Reshaping a Nanobody Against a DUF4292 Domain

A phenylalanine projects from a loop of the target, a DUF4292 domain-containing protein from a Bacteroidota bacterium, beside strands bearing both nonpolar and charged side chains. The binder is a nanobody. All structures and binding outcomes here are computed, and none comes from an assay.

Target sequence: MRSNEFSYNWITSKFSVVIEEGGKKTSFNAHYRAKNDSVMWVSISPALGIEVARVKITKDSVKFMNRINSTYFEGDFNYISNTFGVDVDFDMLQSILTGNAFSSYKEEEFKSFIDKDHYLLSTMRKRKLRKSLQKNDSLDLMVQSIWLEPRSFKISKFGIYDFKTNNNLEVFYSNFTPVESQLFPFNIFFQLTGEKPAKISIQYSKVANDIPQSLPFTIPEKYELMH

Starting nanobody: QVQLVESGGGLVQPGGSLRLSCVDSRSISDLNLSNWYRQAPGKERELVAALIFPDTIVYADSVKGRFTISRDNAKNTVYLQMRDLKPEDTAVYYCNLFEFGSSEPAPWGQGTQVTVSS

Backbone model:
């Protein structure tokens, strides 16, 4: 599984995003830069190319600013996990964006199956997301699953299933294209179900690795904390 | 197109038994996640039992030893056998089936009412 992952120290890329939520479609373009296991950086712009938001994510922090309304956010991954309704951490997010398995999955004991023409690997995890002050430990588990294409061993589908809340995240990978002799999924489709259903389509247009990048992030003084 | 249909609820005395059924016109496989939930008046819907893989079953602590989840793939049916019923089990019971590889989530059914009273 590791020998077939997309290997990088640095990644720089461009992609387009289409979000469907509540019957509305929103689209934008993004530049994505990351240093593996360290930091993710995103510059978000509409089709006209003017940056409207910037995001910087490290293992311990999530920061973003919205230039349209001059607001910002600084916090941790609880914000992202609450937004999606499933537990997401740094390792998971960076792995999802590159079609890789995240490190905690590689260290866990998993069950293996054959689902049609794909290998299916599944594990159960203790859920870290807390929505209530009261304990509910007996069902504080979720299923994490990956589907592997049998010839390339690339992940074609990833799923997080929180059966306590019925909040689920599914991620579909396609359009695997070589980037310096490594297959990379140029299309990523997210399907969120449950409390906040949404569909997110990502289409990469450029991907390059191992070129060090600057990751500028400065919140202007006049920006207000986002509520 | 297809909806989940729950049935088998009713009025029963404490200590009684009921078997709930959940029928989906789509094929059910051993790899489906098959879940039963319940919602009492004024409360949030809560998971009662889940059949995750061919060999993995999870129950809420409040129903362990009393409820049994099972399925019959030939009939596209998931069952919840309830024994030693208590007044606190009174709720509308819902099933939810999640098929791996499907691009569409399983919709909620109308549910089936279970009332436990003397």
């Amino acid at each position: 599984m590791r020998s077939n992952e997309f290997s990088y120290n640095w990644i720089t890329s461009k992609f387009s995003v289409v979000i469907e939520e509540g019957g509305k479609k929103t689209s934008f373009n993004a530049h994505y830069r990351a240093k593996n296991d360290s930091v993710m950086w995103v510059s978000i712009s509409p089709a006209l190319g003017i940056e409207v938001a910037r995001v910087k994510i490290t293992k311990d922090s999530v920061k973003f600013m919205n230039r349209i309304n001059s607001t910002y956010f600084e916090g941790d991954f609880n914000y992202i996990s609450n937004t999606f309704g499933v537990d997401v951490d740094f390792d998971m997010l960076q792995s999802i964006l590159t079609g890789n398995a995240f490190s905690s999955y590689k260290e866990e004991e998993f069950k293996s199956f054959i689902d049609k023409d794909h290998y299916l690997l599944s594990t159960m995890r203790k859920r870290k997301l807390r929505k209530s002050l009261q304990k509910n430990d007996s069902l504080d588990l979720m299923v994490q699953s990956i589907w592997l294409e049998p010839r390339s061993f690339k992940i074609s589908k990833f799923g997080i299933y929180d059966f306590k809340t019925n909040n689920n995240l599914e991620v579909f990978y396609s359009n695997f294209t070589p980037v310096e002799s490594q297959l990379f999924p140029f299309n990523i489709f997210f399907q969120l179900t449950g409390e906040k259903p949404a569909k997110i389509s990502i289409q990469y247009s450029k991907v390059a690795n191992d070129i060090p990048q600057s990751l500028p992030f400065t919140i202007p003084e006049k920006y207000e904390l986002m509520h | 197109q297809v909806q989940l249909v729950e049935s088998g609820g009713g009025l029963v005395q404490p200590g009684g038994s009921l078997r709930l059924s959940c029928v989906d016109s789509r094929s059910i496989s051993d790899l489906n996640l098959s879940n039963w939930y319940r919602q009492a008046p004024g409360k949030e819907r809560e998971l009662v039992a889940a059949l995750i893989f061919p060999d993995t079953i999870v129950y809420a602590d409040s129903v362990k030893g009393r409820f049994t989840i099972s399925r019959d793939n030939a009939k596209n049916t998931v069952y919840l056998q309830m024994r030693d019923l208590k007044p606190e089990d009174t709720a509308v019971y819902y099933c939810n089936l999640f098929e791996f590889g499907s691009s569409e989530p399983a919709p909620w059914g109308q549910g089936t009412q279970v009332t436990v009273s003397s």

Numbering runs sequentially along each chain, without an antibody scheme. Replacements are always in the binder, and the residues they contact are the target's. Initially, the binder's CDR1 and CDR2 loops meet the target's Phe113, CDR3 lies against Trp147 and Tyr161, and Leu47 and Ile52 pack against the loop residue Phe163.

The first variant, Asn35→Val + Phe53→Pro + Ser102→Phe, seems in the prediction to hurt binding. Binder residues 35 and 102 only graze the target, but Phe53 in CDR2 rests on Phe113 and Ser122. Proline removes that ring and constrains the backbone. No reliable pose emerges, so the cause is uncertain.

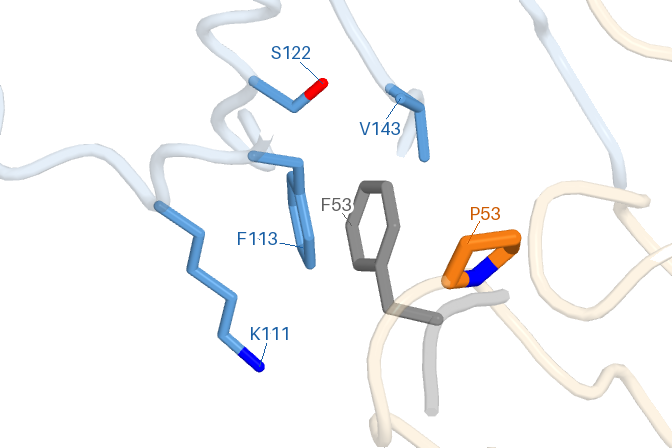
Phe53→Pro, overlaid on the earlier pose near Lys111, Phe113 and Ser122, with the old side chain gray, the new one orange and target residues blue. The close-ups each come from a single predicted structure, whose polar contacts are dashed; only those that persist from model to model count as bonds in the text.

For Leu33→Val + Phe100→Ile + Gly101→Tyr + Pro105→Gly, predicted binding is essentially unchanged. The binder's Leu33 and Phe100 originally touch Tyr161, and Phe100 also meets Trp147. Both positions stay hydrophobic, which may help, although the new placement is unresolved. The starting design is retained.

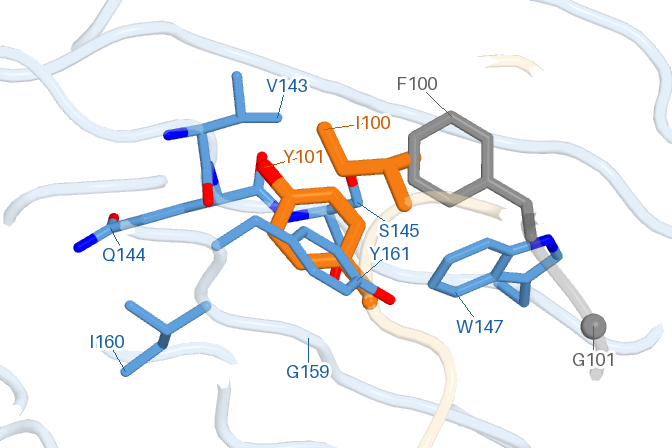
Gly101→Tyr and Phe100→Ile, overlaid on the earlier pose near the target's Trp147 and Tyr161.

Leu31→Met + Asp55→Ser + Phe100→Asp is predicted to destabilize the complex. It alters CDR1 packing on Phe113, Asp115 and Leu120, removes a salt bridge to Lys111, and puts a charge where a ring met aromatic residues. Without a dependable pose, these possible costs cannot be separated.

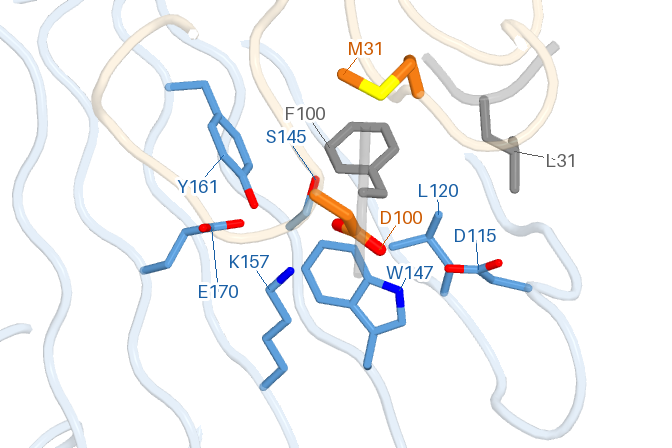
Phe100→Asp and Leu31→Met, overlaid on the earlier pose near the target's Asp115, Leu120, Trp147 and Tyr161.

With Leu33→Ser + Phe98→Tyr + Phe100→Asn, computed binding goes down. All three original side chains pack against Tyr161, and each replacement is more polar. Lost hydrophobic contact is a plausible explanation, though the model settles on no clear arrangement.

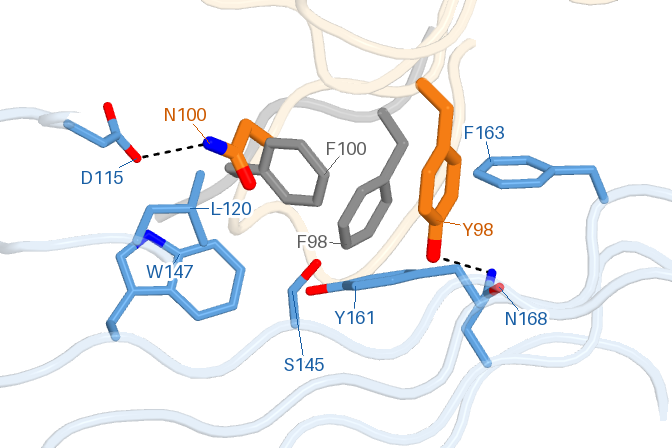
Phe100→Asn and Phe98→Tyr, with the target's Trp147, Tyr161 and Phe163.

Ile52→Leu + Phe53→Asp + Phe100→Leu appears to help predicted binding greatly. The nanobody shifts position. In CDR2, Leu52 keeps Met124, leaves Phe163 and reaches Lys111, Phe113 and Ser122, taking over the former partners of Phe53. Asp53 lies against Lys111, a suitable neighbor for an acid. In CDR3, residue 100 exchanges Trp147 and Tyr161 for Leu120.

Elsewhere, the binder's Leu33, Asn35 and Leu47 gain packing, while Ser103 and Pro105 lose their contacts. The leucines may fit the strands better, but no single replacement can be credited. This becomes the best design so far.

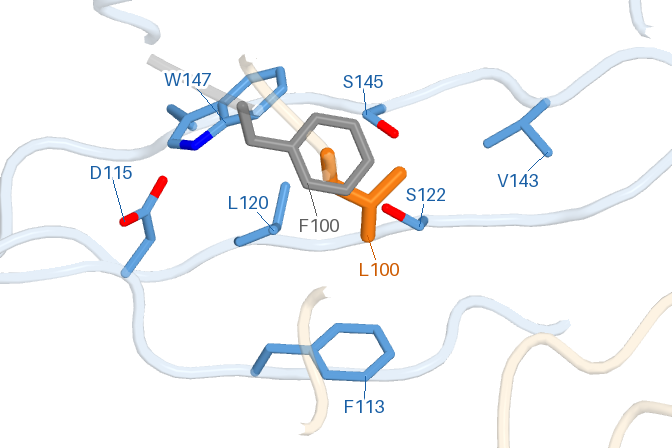
Phe100→Leu, with the target's Phe113, Leu120, Ser122 and Trp147.

Asn35→Phe + Asn96→Trp + Phe98→Val + Leu100→Phe gives a large decrease in predicted binding. It introduces bulky rings beside Phe163, Tyr161 and Leu120 while removing the ring that packs on Tyr161 and Asn168. Crowding and lost packing are both possible, but no trustworthy pose distinguishes them.

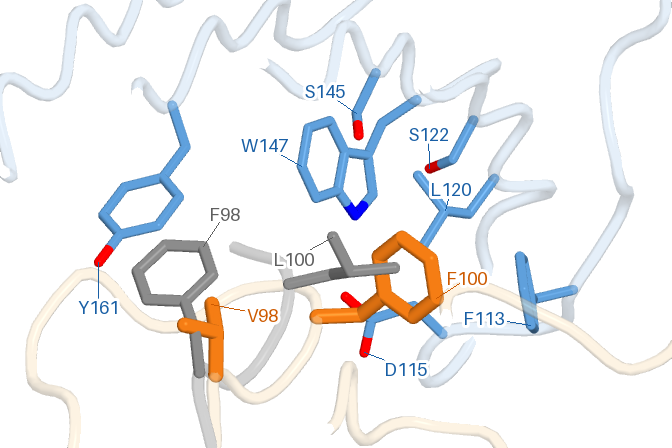
Leu100→Phe and Phe98→Val, overlaid on the earlier pose near the target's Leu120 and Tyr161.

Thr56→Glu + Gly101→Lys is judged destabilizing in the model. Glu56 keeps the contact with Lys111 and adds packing and a backbone hydrogen bond at Met124. Lys101 reaches Asp115, but the hydrogen bond from the glycine backbone to Lys157 disappears, and the binder's Leu100 leaves Leu120. These losses may outweigh the pairing of opposite charges.

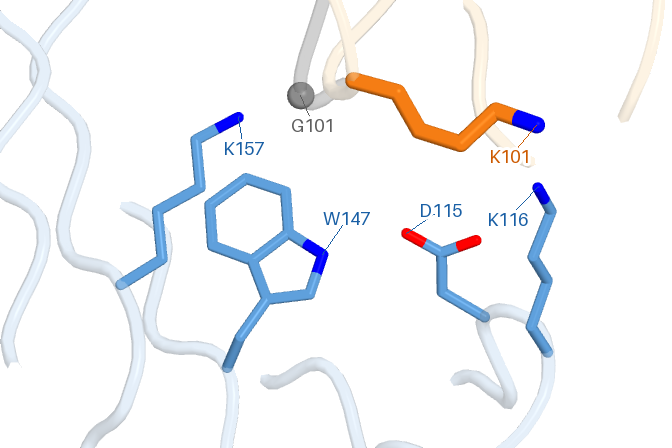
Gly101→Lys, with the target's Asp115, Trp147 and Lys157.

For Asp30→Pro + Leu31→Val + Asp55→Trp + Val58→Leu, predicted binding falls sharply. The binder's Leu31 lies on Phe113 and Asp115, and Val58 on Leu139 and Leu141, while both aspartates make only glancing contact. Stiffening CDR1 and resizing these packing residues could spoil the fit, though the resulting geometry is undetermined.

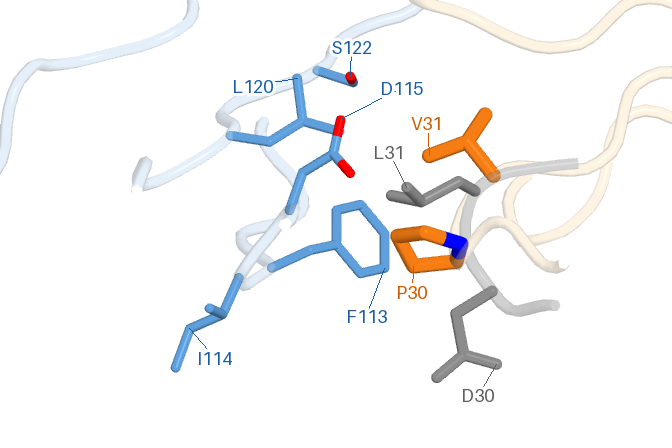
Leu31→Val and Asp30→Pro, with the target's Phe113, Asp115 and Leu120.

Thr56→Asn + Pro105→Arg looks helpful to modelled binding. Asn56 only brushes Glu109, Lys111 and Met124, where threonine packed on Lys111. Pro105 had no steady partner, whereas Arg105 extends from CDR3 to pack on Phe163 and Asn166 and hydrogen-bond with Asn166, Asn168 and the Asp162 backbone. A long chain ending in several hydrogen-bond donors suits this mixed surface and probably contributes, although neighboring contacts also rearrange. Both replacements are carried forward.

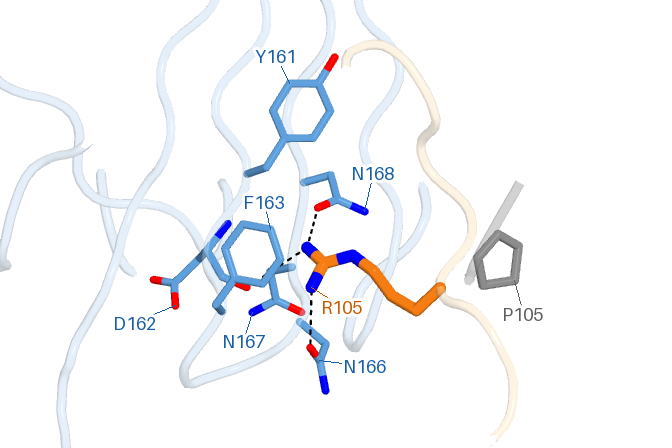
Pro105→Arg, with the target's Asp162, Phe163, Asn166 and Asn168.

Asp30→Trp + Asn56→Asp + Arg105→His produces a large drop in computed binding. Tryptophan adds bulk beside Phe113, aspartate brings charge near Glu109 and Lys111, and histidine lacks arginine's reach toward the two asparagines. With no credible pose, any of these could be responsible.

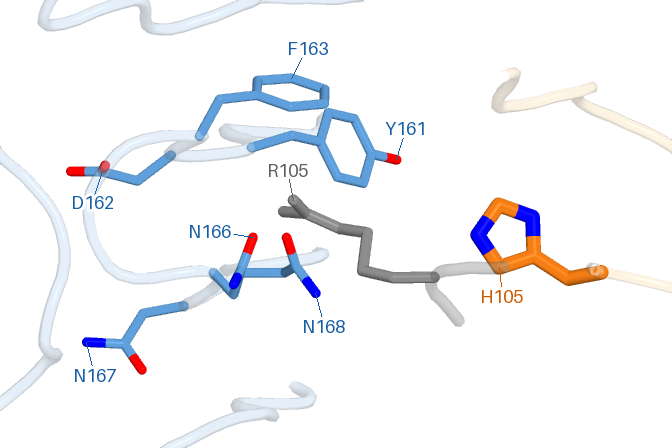
Arg105→His, overlaid on the earlier pose near the target's Phe163, Asn166 and Asn168.

Asn35→Tyr + Gly101→Tyr + Ser103→Tyr is expected to be strongly destabilizing. The binder's Asn35 skims Phe163, while the backbones of Gly101 and Ser103 bond to Lys157 and Asn168. Three large rings together may not fit, although the uncertain placement leaves this unconfirmed.

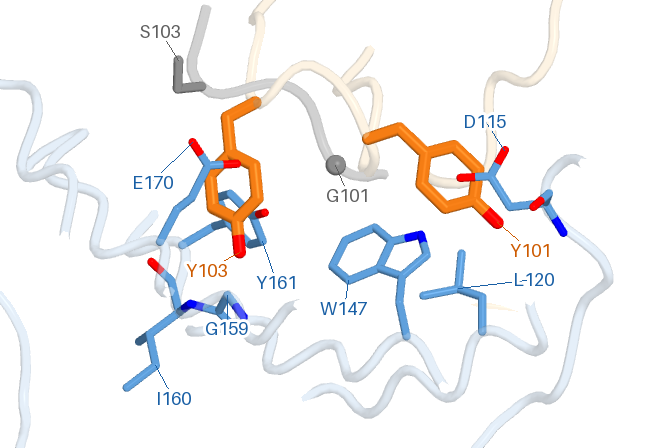
Ser103→Tyr and Gly101→Tyr, overlaid on the earlier pose near the target's Trp147, Tyr161 and Glu170.

With Asp30→Leu + Ala50→Met + Asp53→Gln + Gly101→Gln, predicted binding is far down. Met50 packs on Met124, Leu141 and Phe163, where alanine made little contact, and Gln101 trades the Lys157 bond for one to Asp115. However, residue 30 leaves Phe113, residue 53 leaves Lys111, and the binder's Leu33, Leu47 and Leu52 each lose a partner. Methionine may gain its contacts at its neighbors' expense.

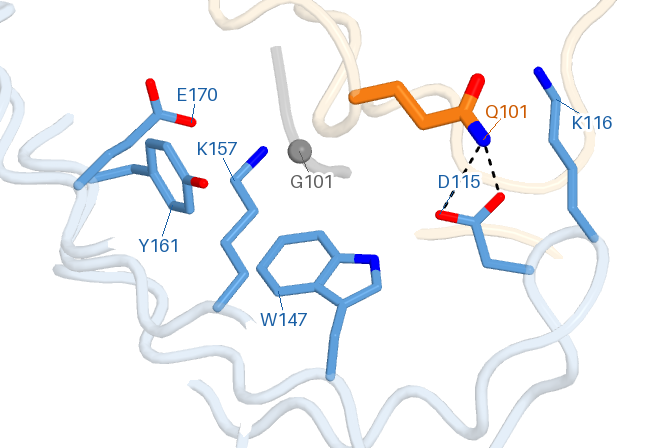
Gly101→Gln, with the target's Asp115, Trp147 and Lys157.

Leu52→Glu + Val58→Trp + Phe98→Met + Leu100→Tyr seems to hurt modelled binding badly. Four packing residues change together. Glutamate puts a charge against Phe113 and Met124, larger rings confront Leu139 and Leu120, and the ring against Tyr161 and Phe163 is lost. Disrupted packing is likely, but no firm pose shows it.

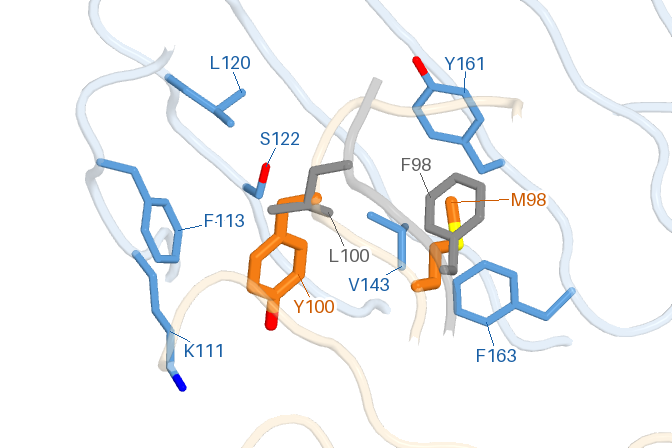
Leu100→Tyr and Phe98→Met, with the target's Phe113, Leu120, Tyr161 and Phe163.

For Asp30→Glu + Leu33→Pro + Phe98→Tyr + Arg105→Lys, the predicted change is a large decrease. Three replacements look conservative, yet lysine offers fewer hydrogen bonds than arginine, and tyrosine adds a hydroxyl near Tyr161 and Phe163. Proline may also distort CDR1 where it meets Met124 and Phe163. The pose is too uncertain to decide.

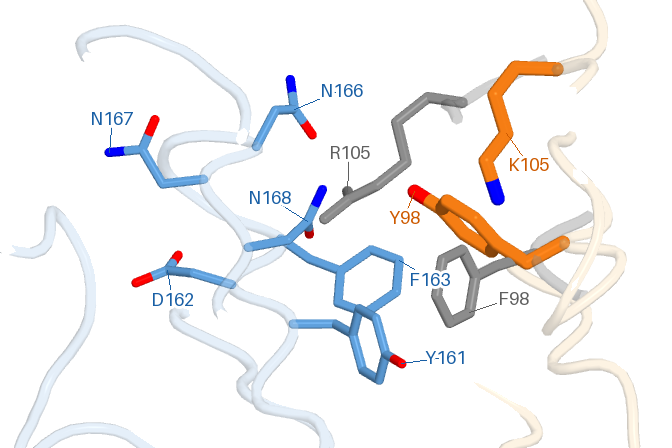
Arg105→Lys and Phe98→Tyr, overlaid on the earlier pose near the target's Tyr161, Phe163 and Asn166.

Ser29→Asn + Leu33→Val + Gly101→Ser + Ala106→Ser is predicted to stabilize the complex. Binder residues 29 and 106 have no steady contact before or after. Val33 preserves packing on Met124 and Phe163, and Ser101 bonds to Asp115 in place of Lys157. The binder's Leu47, Ala50 and Leu52 gain packing, while Leu31, Ser103 and Arg105 each lose a contact. Glutamine at 101 also bonded to Asp115, so that bond alone is an insufficient explanation; smaller side chains may permit a closer fit. All four replacements are kept.

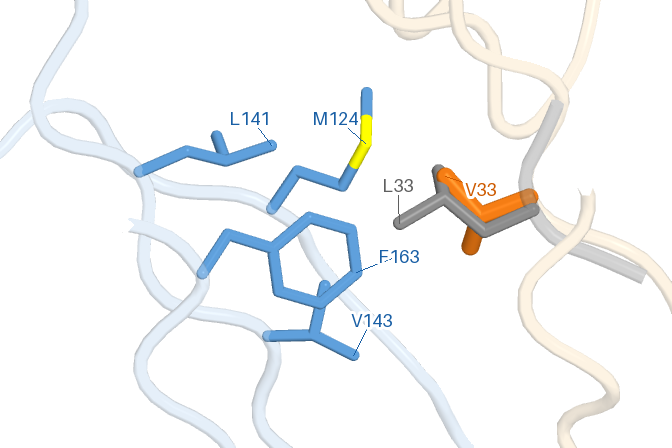
Leu33→Val, with the target's Met124, Leu141, Val143 and Phe163.

This variant is the best overall, with predicted binding far above that of the starting nanobody and a moderately confident interface.

Final nanobody: QVQLVESGGGLVQPGGSLRLSCVDSRSINDLNVSNWYRQAPGKERELVAALLDPDNIVYADSVKGRFTISRDNAKNTVYLQMRDLKPEDTAVYYCNLFELSSSERSPWGQGTQVTVSS

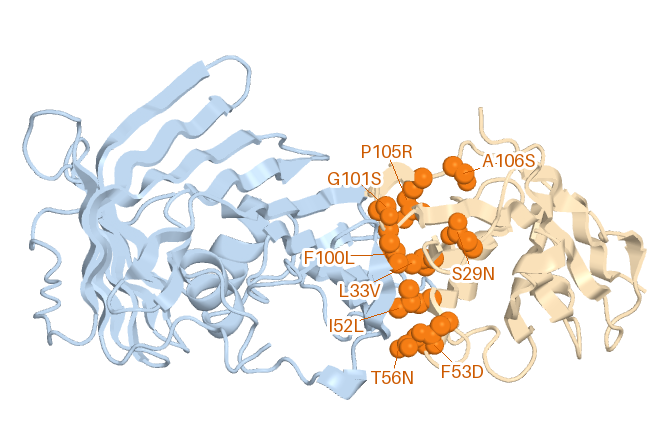
The final complex, with the target pale blue, the binder pale orange and side chains that differ from the start as orange spheres.

Against this target, the predictions favor medium-sized aliphatic side chains over two hydrophobic patches. The binder's Leu31, Leu52 and Leu100 cover Phe113 and its neighbors, while Val33, Leu47, Ala50 and Val58 cover the surface formed by Met124, Leu139, Leu141 and Phe163. Phenylalanine at binder position 98 supplies a ring against Tyr161 and Phe163.

Around this packing, the models favor arginine at 105 for Phe163 and Asn166, serines at 101 and 103 for Asp115 and for Tyr161 and Glu170, and aspartate at 53 beside Lys111. The framework's Glu44 and Asp61 form salt bridges with Lys135 and Lys126. The predictions discourage polar or charged residues at 52 and 100, proline at 30, 33 or 53, and added bulk at 35, 50 or 58. Because every variant combines replacements, these preferences remain inferences about individual positions.